The target is FAD:protein FMN transferase from Micrococcales.

Target sequence: MVTATKTPRRAWVEQIMGLPISIHLRGDDVRSEATEAVVARVYRRLRWVDSVFSTYRQDSTVSALRRGEVEVDEVVGAVGYIVDVCAEASRVTGGCFSADLPDADGVRRFDPSGVVKGWAIGEAAKLLGELPGHSYCINAGGDIATGYGPDCPREVRDQAWRVGLQSPHRADAIVRTVELHTGGLATSGLYARGNHIYDPRTGTYPTTTGSVTVSGPDVMWADIWATALFVGGKESEELLHQWDPRYSVIRLT

Starting nanobody, numbered sequentially along the chain: EVQLVESGGGLVQPGRSLTLSCAASGFTLEGYSMGWYRQAPGKQRELVAAILEDSTNYADSVKGRFTISRDNAKNSIYLQMNSLRPEDTALYYCAIFELLDSDDDGIIFVFYWGQGTQVTVSS

The predicted pose of the binder on its target:
Amino acid sequence: MVTATKTPRRAWVEQIMGLPISIHLRGDDVRSEATEAVVARVYRRLRWVDSVFSTYRQDSTVSALRRGEVEVDEVVGAVGYIVDVCAEASRVTGGCFSADLPDADGVRRFDPSGVVKGWAIGEAAKLLGELPGHSYCINAGGDIATGYGPDCPREVRDQAWRVGLQSPHRADAIVRTVELHTGGLATSGLYARGNHIYDPRTGTYPTTTGSVTVSGPDVMWADIWATALFVGGKESEELLHQWDPRYSVIRLT
Amino acid sequence: EVQLVESGGGLVQPGRSLTLSCAASGFTLEGYSMGWYRQAPGKQRELVAAILEDSTNYADSVKGRFTISRDNAKNSIYLQMNSLRPEDTALYYCAIFELLDSDDDGIIFVFYWGQGTQVTVSS
Repeated sequence: MVTATKTPRRAWVEQIMGLPISIHLRGDDVRSEATEAVVARVYRRLRWVDSVFSTYRQDSTVSALRRGEVEVDEVVGAVGYIVDVCAEASRVTGGCFSADLPDADGVRRFDPSGVVKGWAIGEAAKLLGELPGHSYCINAGGDIATGYGPDCPREVRDQAWRVGLQSPHRADAIVRTVELHTGGLATSGLYARGNHIYDPRTGTYPTTTGSVTVSGPDVMWADIWATALFVGGKESEELLHQWDPRYSVIRLT
Repeated sequence: EVQLVESGGGLVQPGRSLTLSCAASGFTLEGYSMGWYRQAPGKQRELVAAILEDSTNYADSVKGRFTISRDNAKNSIYLQMNSLRPEDTALYYCAIFELLDSDDDGIIFVFYWGQGTQVTVSS
């Protein structure tokens, strides 16, 4: 039966970690109090992540680590976990990713910001995945996670989230569309908002215009690899394939 | 070519009002999720107001004082800023960040900024 009635939908947006973070839901109960409570919980978790991991807030745990006021073994589990992820990311990317980055004065310090955004969105996606009967999309400045909760109707699950990939040369051009049902997608490149992307292997900043989009099961790792492959170029894509062939790469030049 | 051109900024005294305009060209802005951002010197850009289909959202710091609106016939969005404070001093940007497909086939995620217009609130 063909229906003209669309699945109900709703969207939210809040500024967190310096960027707009939107949540989109599809399902019959998008306006219910239970749904609103889950979305509020997601945004509270994201604000908590910012409070712990911000390199701009003097009172964050990461800022204390950067000043040498605490050691890694003295901090709460989430920070320790992120330290471990950063170390693994450096290893599997052949050094194309690093959390040991120059600050504004050129002094190299712990900076997990290349992991924290993708991780936070992945954590938010887990909370959204608890909401029965809905599919979800969370978008943090172009880093995207999608999925669905328990008992989500097949007709809702089968509606893909379509992500347009913007040309690095023409802001008005969508040059590719990627469909997501579950998983994540992240993009890194000179179009990336407010970023200079440091190459830790050479100590330089790449100047080549373009973008790298990575999609796969986990948005945190998609984000890590998008940065690493932009830095490492096309020859580094074999590292991703060897590490986990479920991830896909789209390079736009 | 897509362009977002902000206008209406300037120097104003505390307590006064300004209206910012953002004219879109090269595309029809109906259907986009859009917002006004501001950036004070040495601070990150922050979202102050967003318009999504028929709903609006505001930062707590401007709620009750600022109003975002859309005029599809003029292909423009606006930010009415009342009861201005020195803390509102910033470069204000119009931005798009999402397109909801008209048939809900998907969401095209695009992030694009205008050039910005300066608002300065001082005696």

All structures and binding outcomes here are computed predictions, with no measurements behind them.

The first mutant carries E53R in CDR2 and E98K in CDR3. Binder E53 forms a salt bridge with target R9, while E98 hydrogen-bonds to target S22, H24 and N139. After these changes, the binder is predicted to bind more loosely, and the start remains the running best. The mutant cannot be placed reliably, but both charge reversals plausibly hurt: arginine would repel R9, and lysine cannot accept hydrogen bonds as glutamate does.

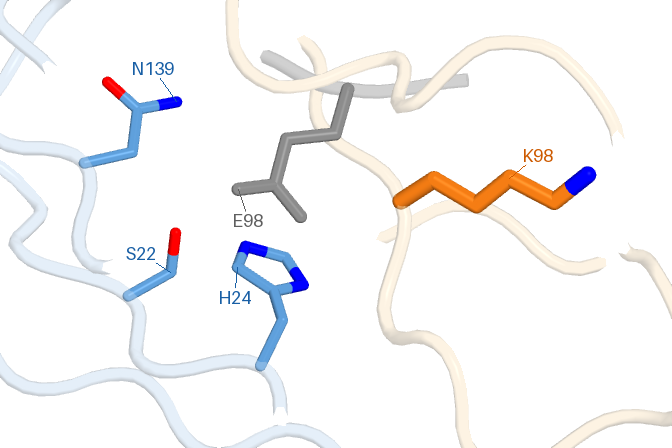
E98K with target S22, H24 and N139, showing the old side chain in gray, the new in orange and target residues in blue. In every panel, a dashed line is a polar contact in that particular model; some don't hold up in repeat predictions, and the text doesn't count them.

D103W and I107D both alter CDR3. Binder D103 only grazes target K6, whereas I107 rests against target H24 and W161 and pairs its backbone with that of R162. According to the prediction, the changes make the binder worse at holding the target. The new contacts are uncertain. A charge at a nonpolar packing position is a likely cost, though the tryptophan may contribute.

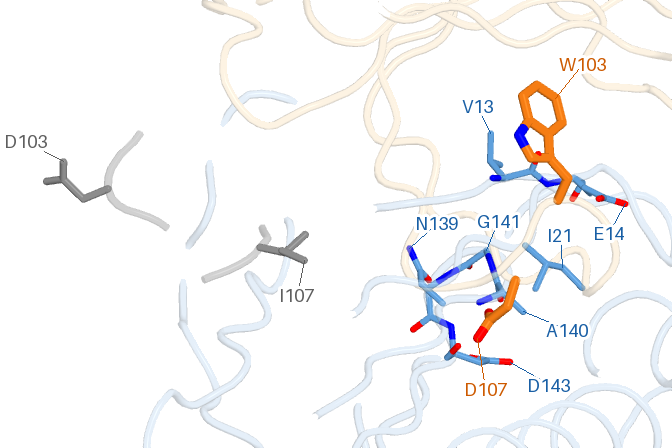
I107D and D103W overlaid on the earlier pose, with target V13, E14, I21 and N139 to D143.

D103G and I108D again replace the binder aspartate near target K6, along with an isoleucine that leans on target I174. Predicted engagement is reduced relative to the running best. No dependable structure emerges, but aspartate should be a poor partner for I174, and glycine may also loosen the loop.

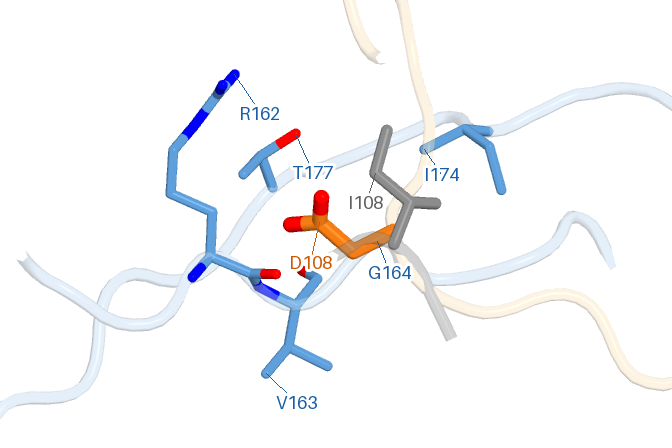
I108D overlaid on the earlier pose, with target R162 to G164, I174 and T177.

N57I changes a CDR2 residue that brushes target V13, and D101Q a CDR3 residue salt-bridged to target R162. Following these changes, the binder is expected to bind more weakly, so the start still stands. Losing the charge that pairs with R162 is a reasonable explanation, although the geometry is unresolved and N57I may share the blame.

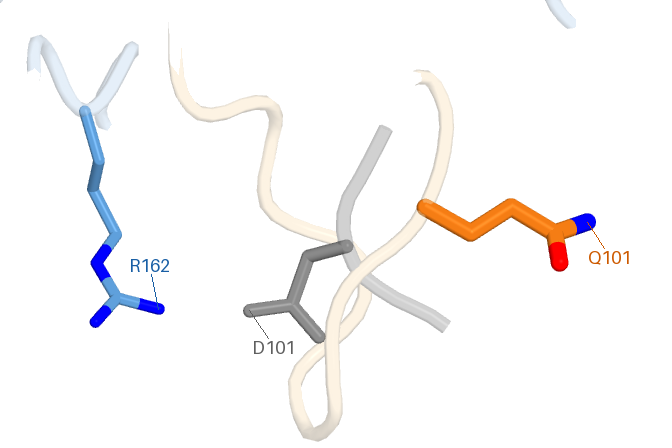
D101Q with target R162.

S102D and D105K sit in CDR3, where S102 makes a backbone hydrogen bond to target K6 and D105 lies against target R162. For this mutant, the modelled interface binds better, and both changes are carried forward. D102 keeps the K6 bond and adds a salt bridge to target R9, while K105 only skims target R26, A160, W161 and R162. Binder Y37 and D104 lose their packing against target P20 and K6, respectively. The new bridge probably outweighs those losses, but neither change is tested alone.

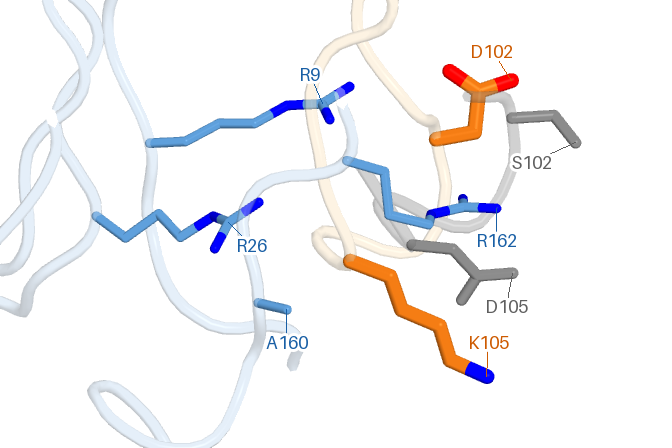
D105K and S102D with target R9, R26, A160 and R162.

The next mutant combines S55N in CDR2 with F97M in CDR3. Binder S55 lightly touches target A11 and W12, and F97 sits against target P20. In the prediction, this binder falls far short of the running best. Its placement is unclear, but flexible methionine may cover the proline less well than a flat ring, and asparagine may crowd the target strand.

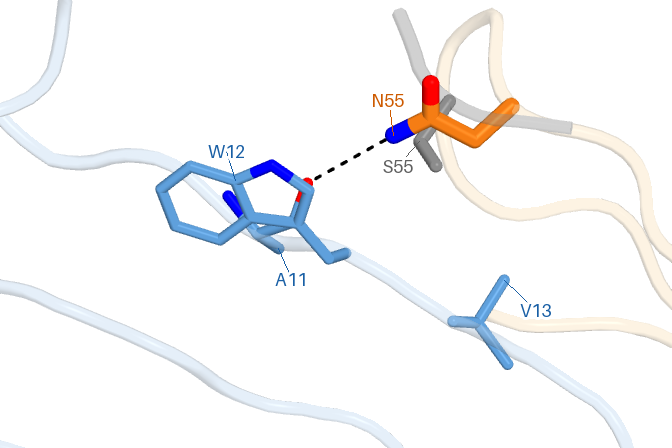
S55N with target A11, W12 and V13.

D104I replaces a binder residue salt-bridged to target R9. It comes with I108E, at an isoleucine that now contacts target G164 and bonds backbone to backbone with R162. After these changes, the binder is expected to bind far more loosely, with no trustworthy model of the complex. Both mutants with an acid at position 108 fare poorly, suggesting a preference for a nonpolar side chain, though each carries a second change.

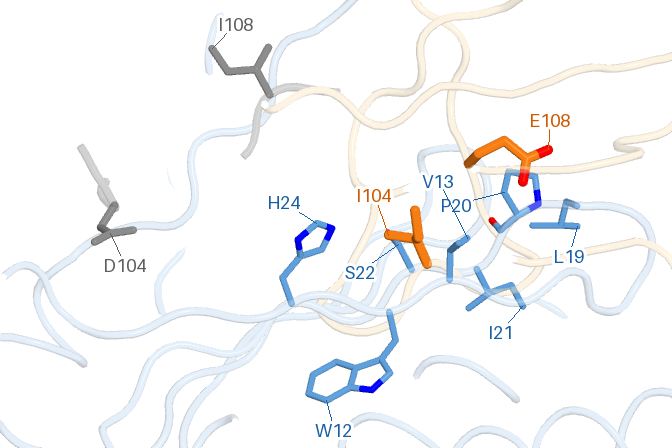
I108E and D104I overlaid on the earlier pose, with target W12, V13, L19 to S22 and H24.

E53D and D104S alter two binder acids that each pair with target R9. According to the prediction, they make the binder better at holding the target, and both join the running best. D53 retains its salt bridge and adds a hydrogen bond to the backbone of target A11, while S104 just reaches target R9 and R26. Binder I107 gains a backbone bond with target V163, and binder D101 loses one to R9. The shorter acid may fit the strand more closely, and the bridge from position 104 appears dispensable here.

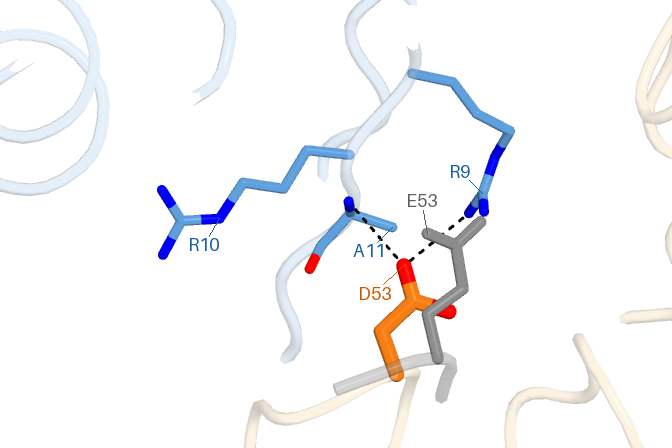
E53D with target R9, R10 and A11.

S55M and N57R both fall in CDR2. Binder S55 now lies against target W12 and hydrogen-bonds to the V13 backbone, while binder N57 meets target E14 and bonds to the Q15 backbone. Computed engagement is greatly reduced relative to the running best. The new contacts cannot be read with confidence, but long side chains probably disrupt this close fit along the strand.

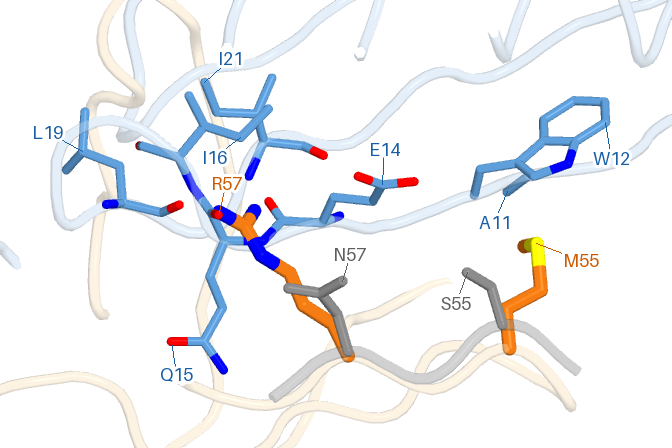
N57R and S55M overlaid on the earlier pose, with target A11, W12, E14 to I16, L19 and I21.

K105L and F111D return to CDR3. Binder K105 makes a backbone hydrogen bond to target R26, and F111 makes one to target Q166 while touching G141. Following these changes, the binder is predicted to bind about as strongly as before, and neither is kept. L105 rests on R26 and pairs its backbone with that of target R162. D111 keeps the Q166 bond without the G141 contact. Reliance on backbone bonds may explain the tolerance, although opposing effects could also cancel.

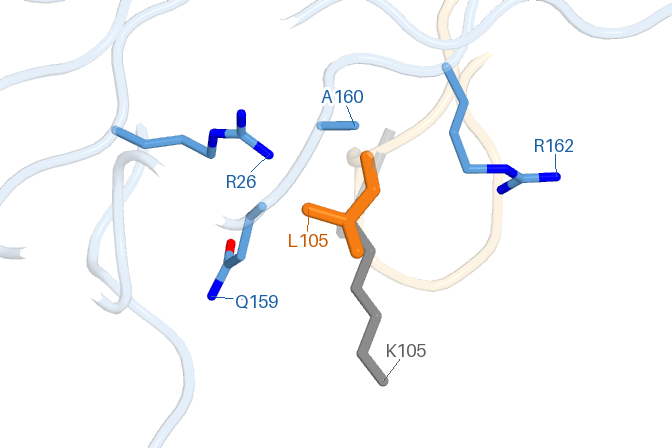
K105L with target R26, Q159, A160 and R162.

E98L replaces the glutamate bonded to target S22, H24 and N139, and F109Q replaces a ring set against target N139, G141 and G142. For this mutant, the interface is predicted to bind much worse. No reliable arrangement is found, but the chemistry seems mismatched at both sites: leucine offers no side-chain hydrogen bonds, and glutamine lacks a broad nonpolar face.

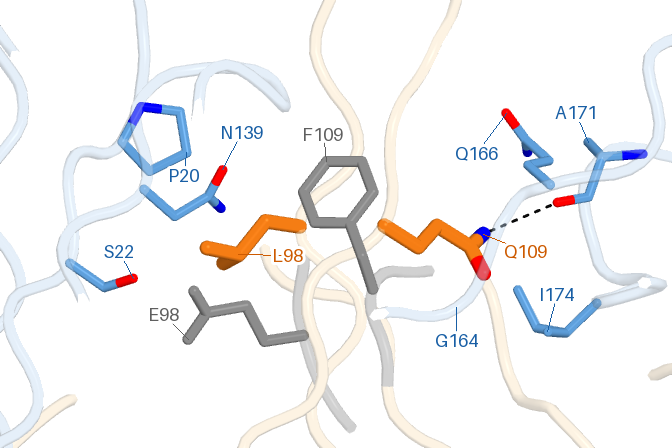
F109Q and E98L with target P20, S22, N139, G164, Q166, A171 and I174.

L52R and D53L change CDR2 neighbors. Binder L52 nestles among target A11, V13 and H24, and D53 holds target R9 and the A11 backbone. The binder with these changes is expected to underperform the running best by a wide margin. Its binding geometry is uncertain. Arginine presumably brings charge into a largely nonpolar patch, while leucine cannot supply either of the aspartate's polar bonds.

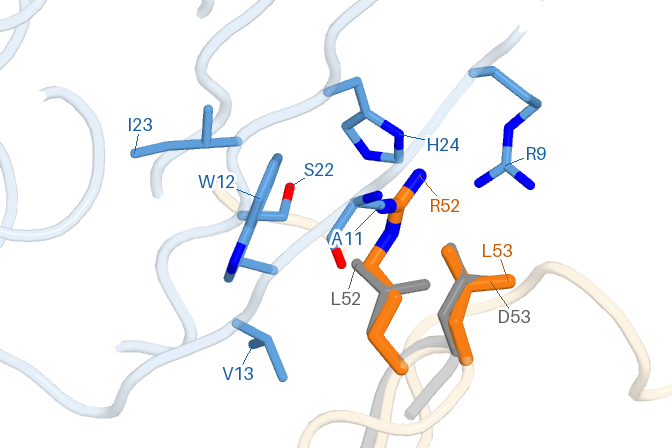
L52R and D53L overlaid on the earlier pose, with target R9, A11 to V13 and S22 to H24.

N57D is a single change, at the binder residue that touches target E14 and bonds to the Q15 backbone. After it, the binder is predicted to bind tighter and becomes the running best. D57 preserves both contacts, adds packing against Q15 and forms a salt bridge with target R47. That bridge, gained with little change in shape, seems to outweigh both the nearby like charge of E14 and the loss of binder I107's backbone bond to target V163.

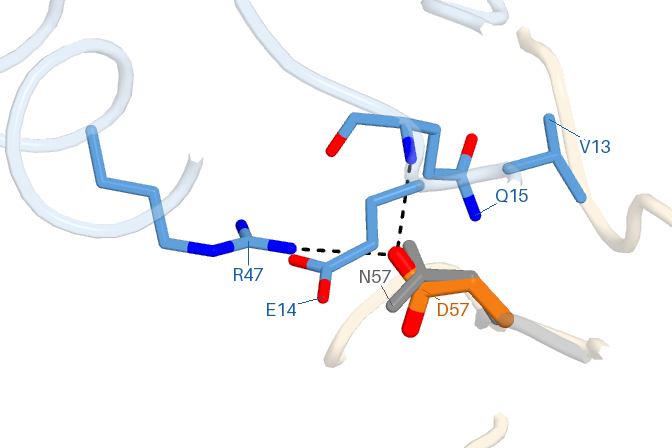
N57D with target V13, E14, Q15 and R47.

I51M is paired with S55V. Binder I51 has only marginal contact with target V13, while S55 meets target W12 and bonds to the V13 backbone. According to the prediction, the pair makes the binder far worse at holding the target, and its position is left unresolved. Valine lacks serine's hydroxyl, and the poor showing of every mutant at 55 suggests that a small hydrogen-bond donor suits it, though none isolates that position.

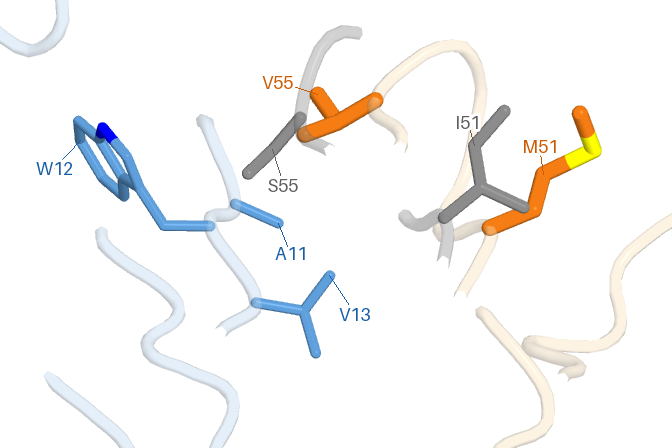
S55V and I51M with target A11, W12 and V13.

L52Y replaces the leucine among target A11, V13 and H24, and D57R replaces the acid that contacts target E14, Q15 and R47. Predicted engagement drops sharply relative to the running best. Without a credible structure the cause is conjecture: tyrosine may be too bulky, and arginine may repel R47 and fit poorly against the strand.

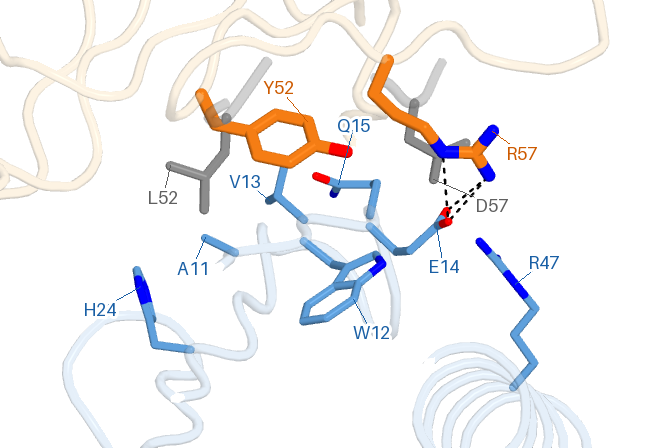
D57R and L52Y with target A11 to Q15, H24 and R47.

I107F enlarges the CDR3 residue resting on target H24 and W161. Following this change, the binder is expected to bind about as strongly as before, and isoleucine stays. F107 loses that packing but bonds backbone to backbone with target R162, which may compensate.

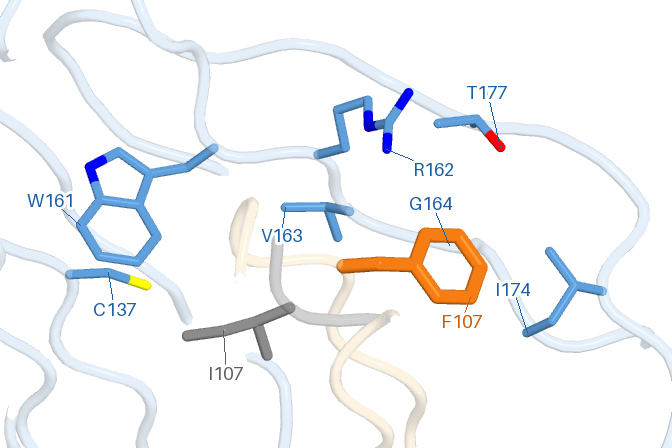
I107F with target C137, W161 to G164, I174 and T177.

The best design overall carries E53D, N57D, S102D, D104S and D105K. It is predicted to bind far better than the start, with moderate confidence in its modelled interface.

Final sequence: EVQLVESGGGLVQPGRSLTLSCAASGFTLEGYSMGWYRQAPGKQRELVAAILDDSTDYADSVKGRFTISRDNAKNSIYLQMNSLRPEDTALYYCAIFELLDDDSKGIIFVFYWGQGTQVTVSS

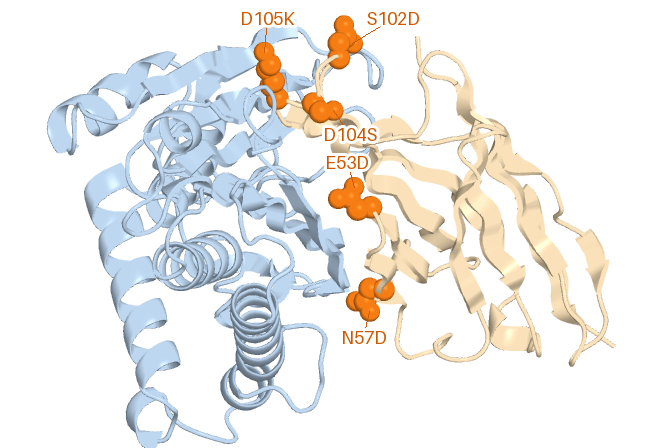
The final complex, with the target pale blue, the binder pale orange and side chains that differ from the start as orange spheres.

The predictions favor a CDR2 that fits closely along the target strand from R9 to Q15. That means leucine at binder position 52 for target A11, V13 and H24, serine at 55 for the V13 backbone, and aspartates at 53 and 57, which bond to the strand's backbone while pairing with target R9 and R47. Among the gains, only that of N57D is isolated.

In CDR3, the predictions favor acids at 98, for target S22, H24 and N139, and at 101, for target R162. Nonpolar residues supply the packing: binder F97 on target P20, I107 on target H24 and W161, I108 and V110 on target I174, and F109 on target N139, I144 and V163. Positions 104, 105 and 111 appear more permissive, and 107 accepts phenylalanine. Judging from paired changes, the predictions disfavor acids at 107 and 108, positive charge at 52, 53, 57 and 98, larger side chains at 52 and 55, and nonpolar replacements for the acids at 53 and 98.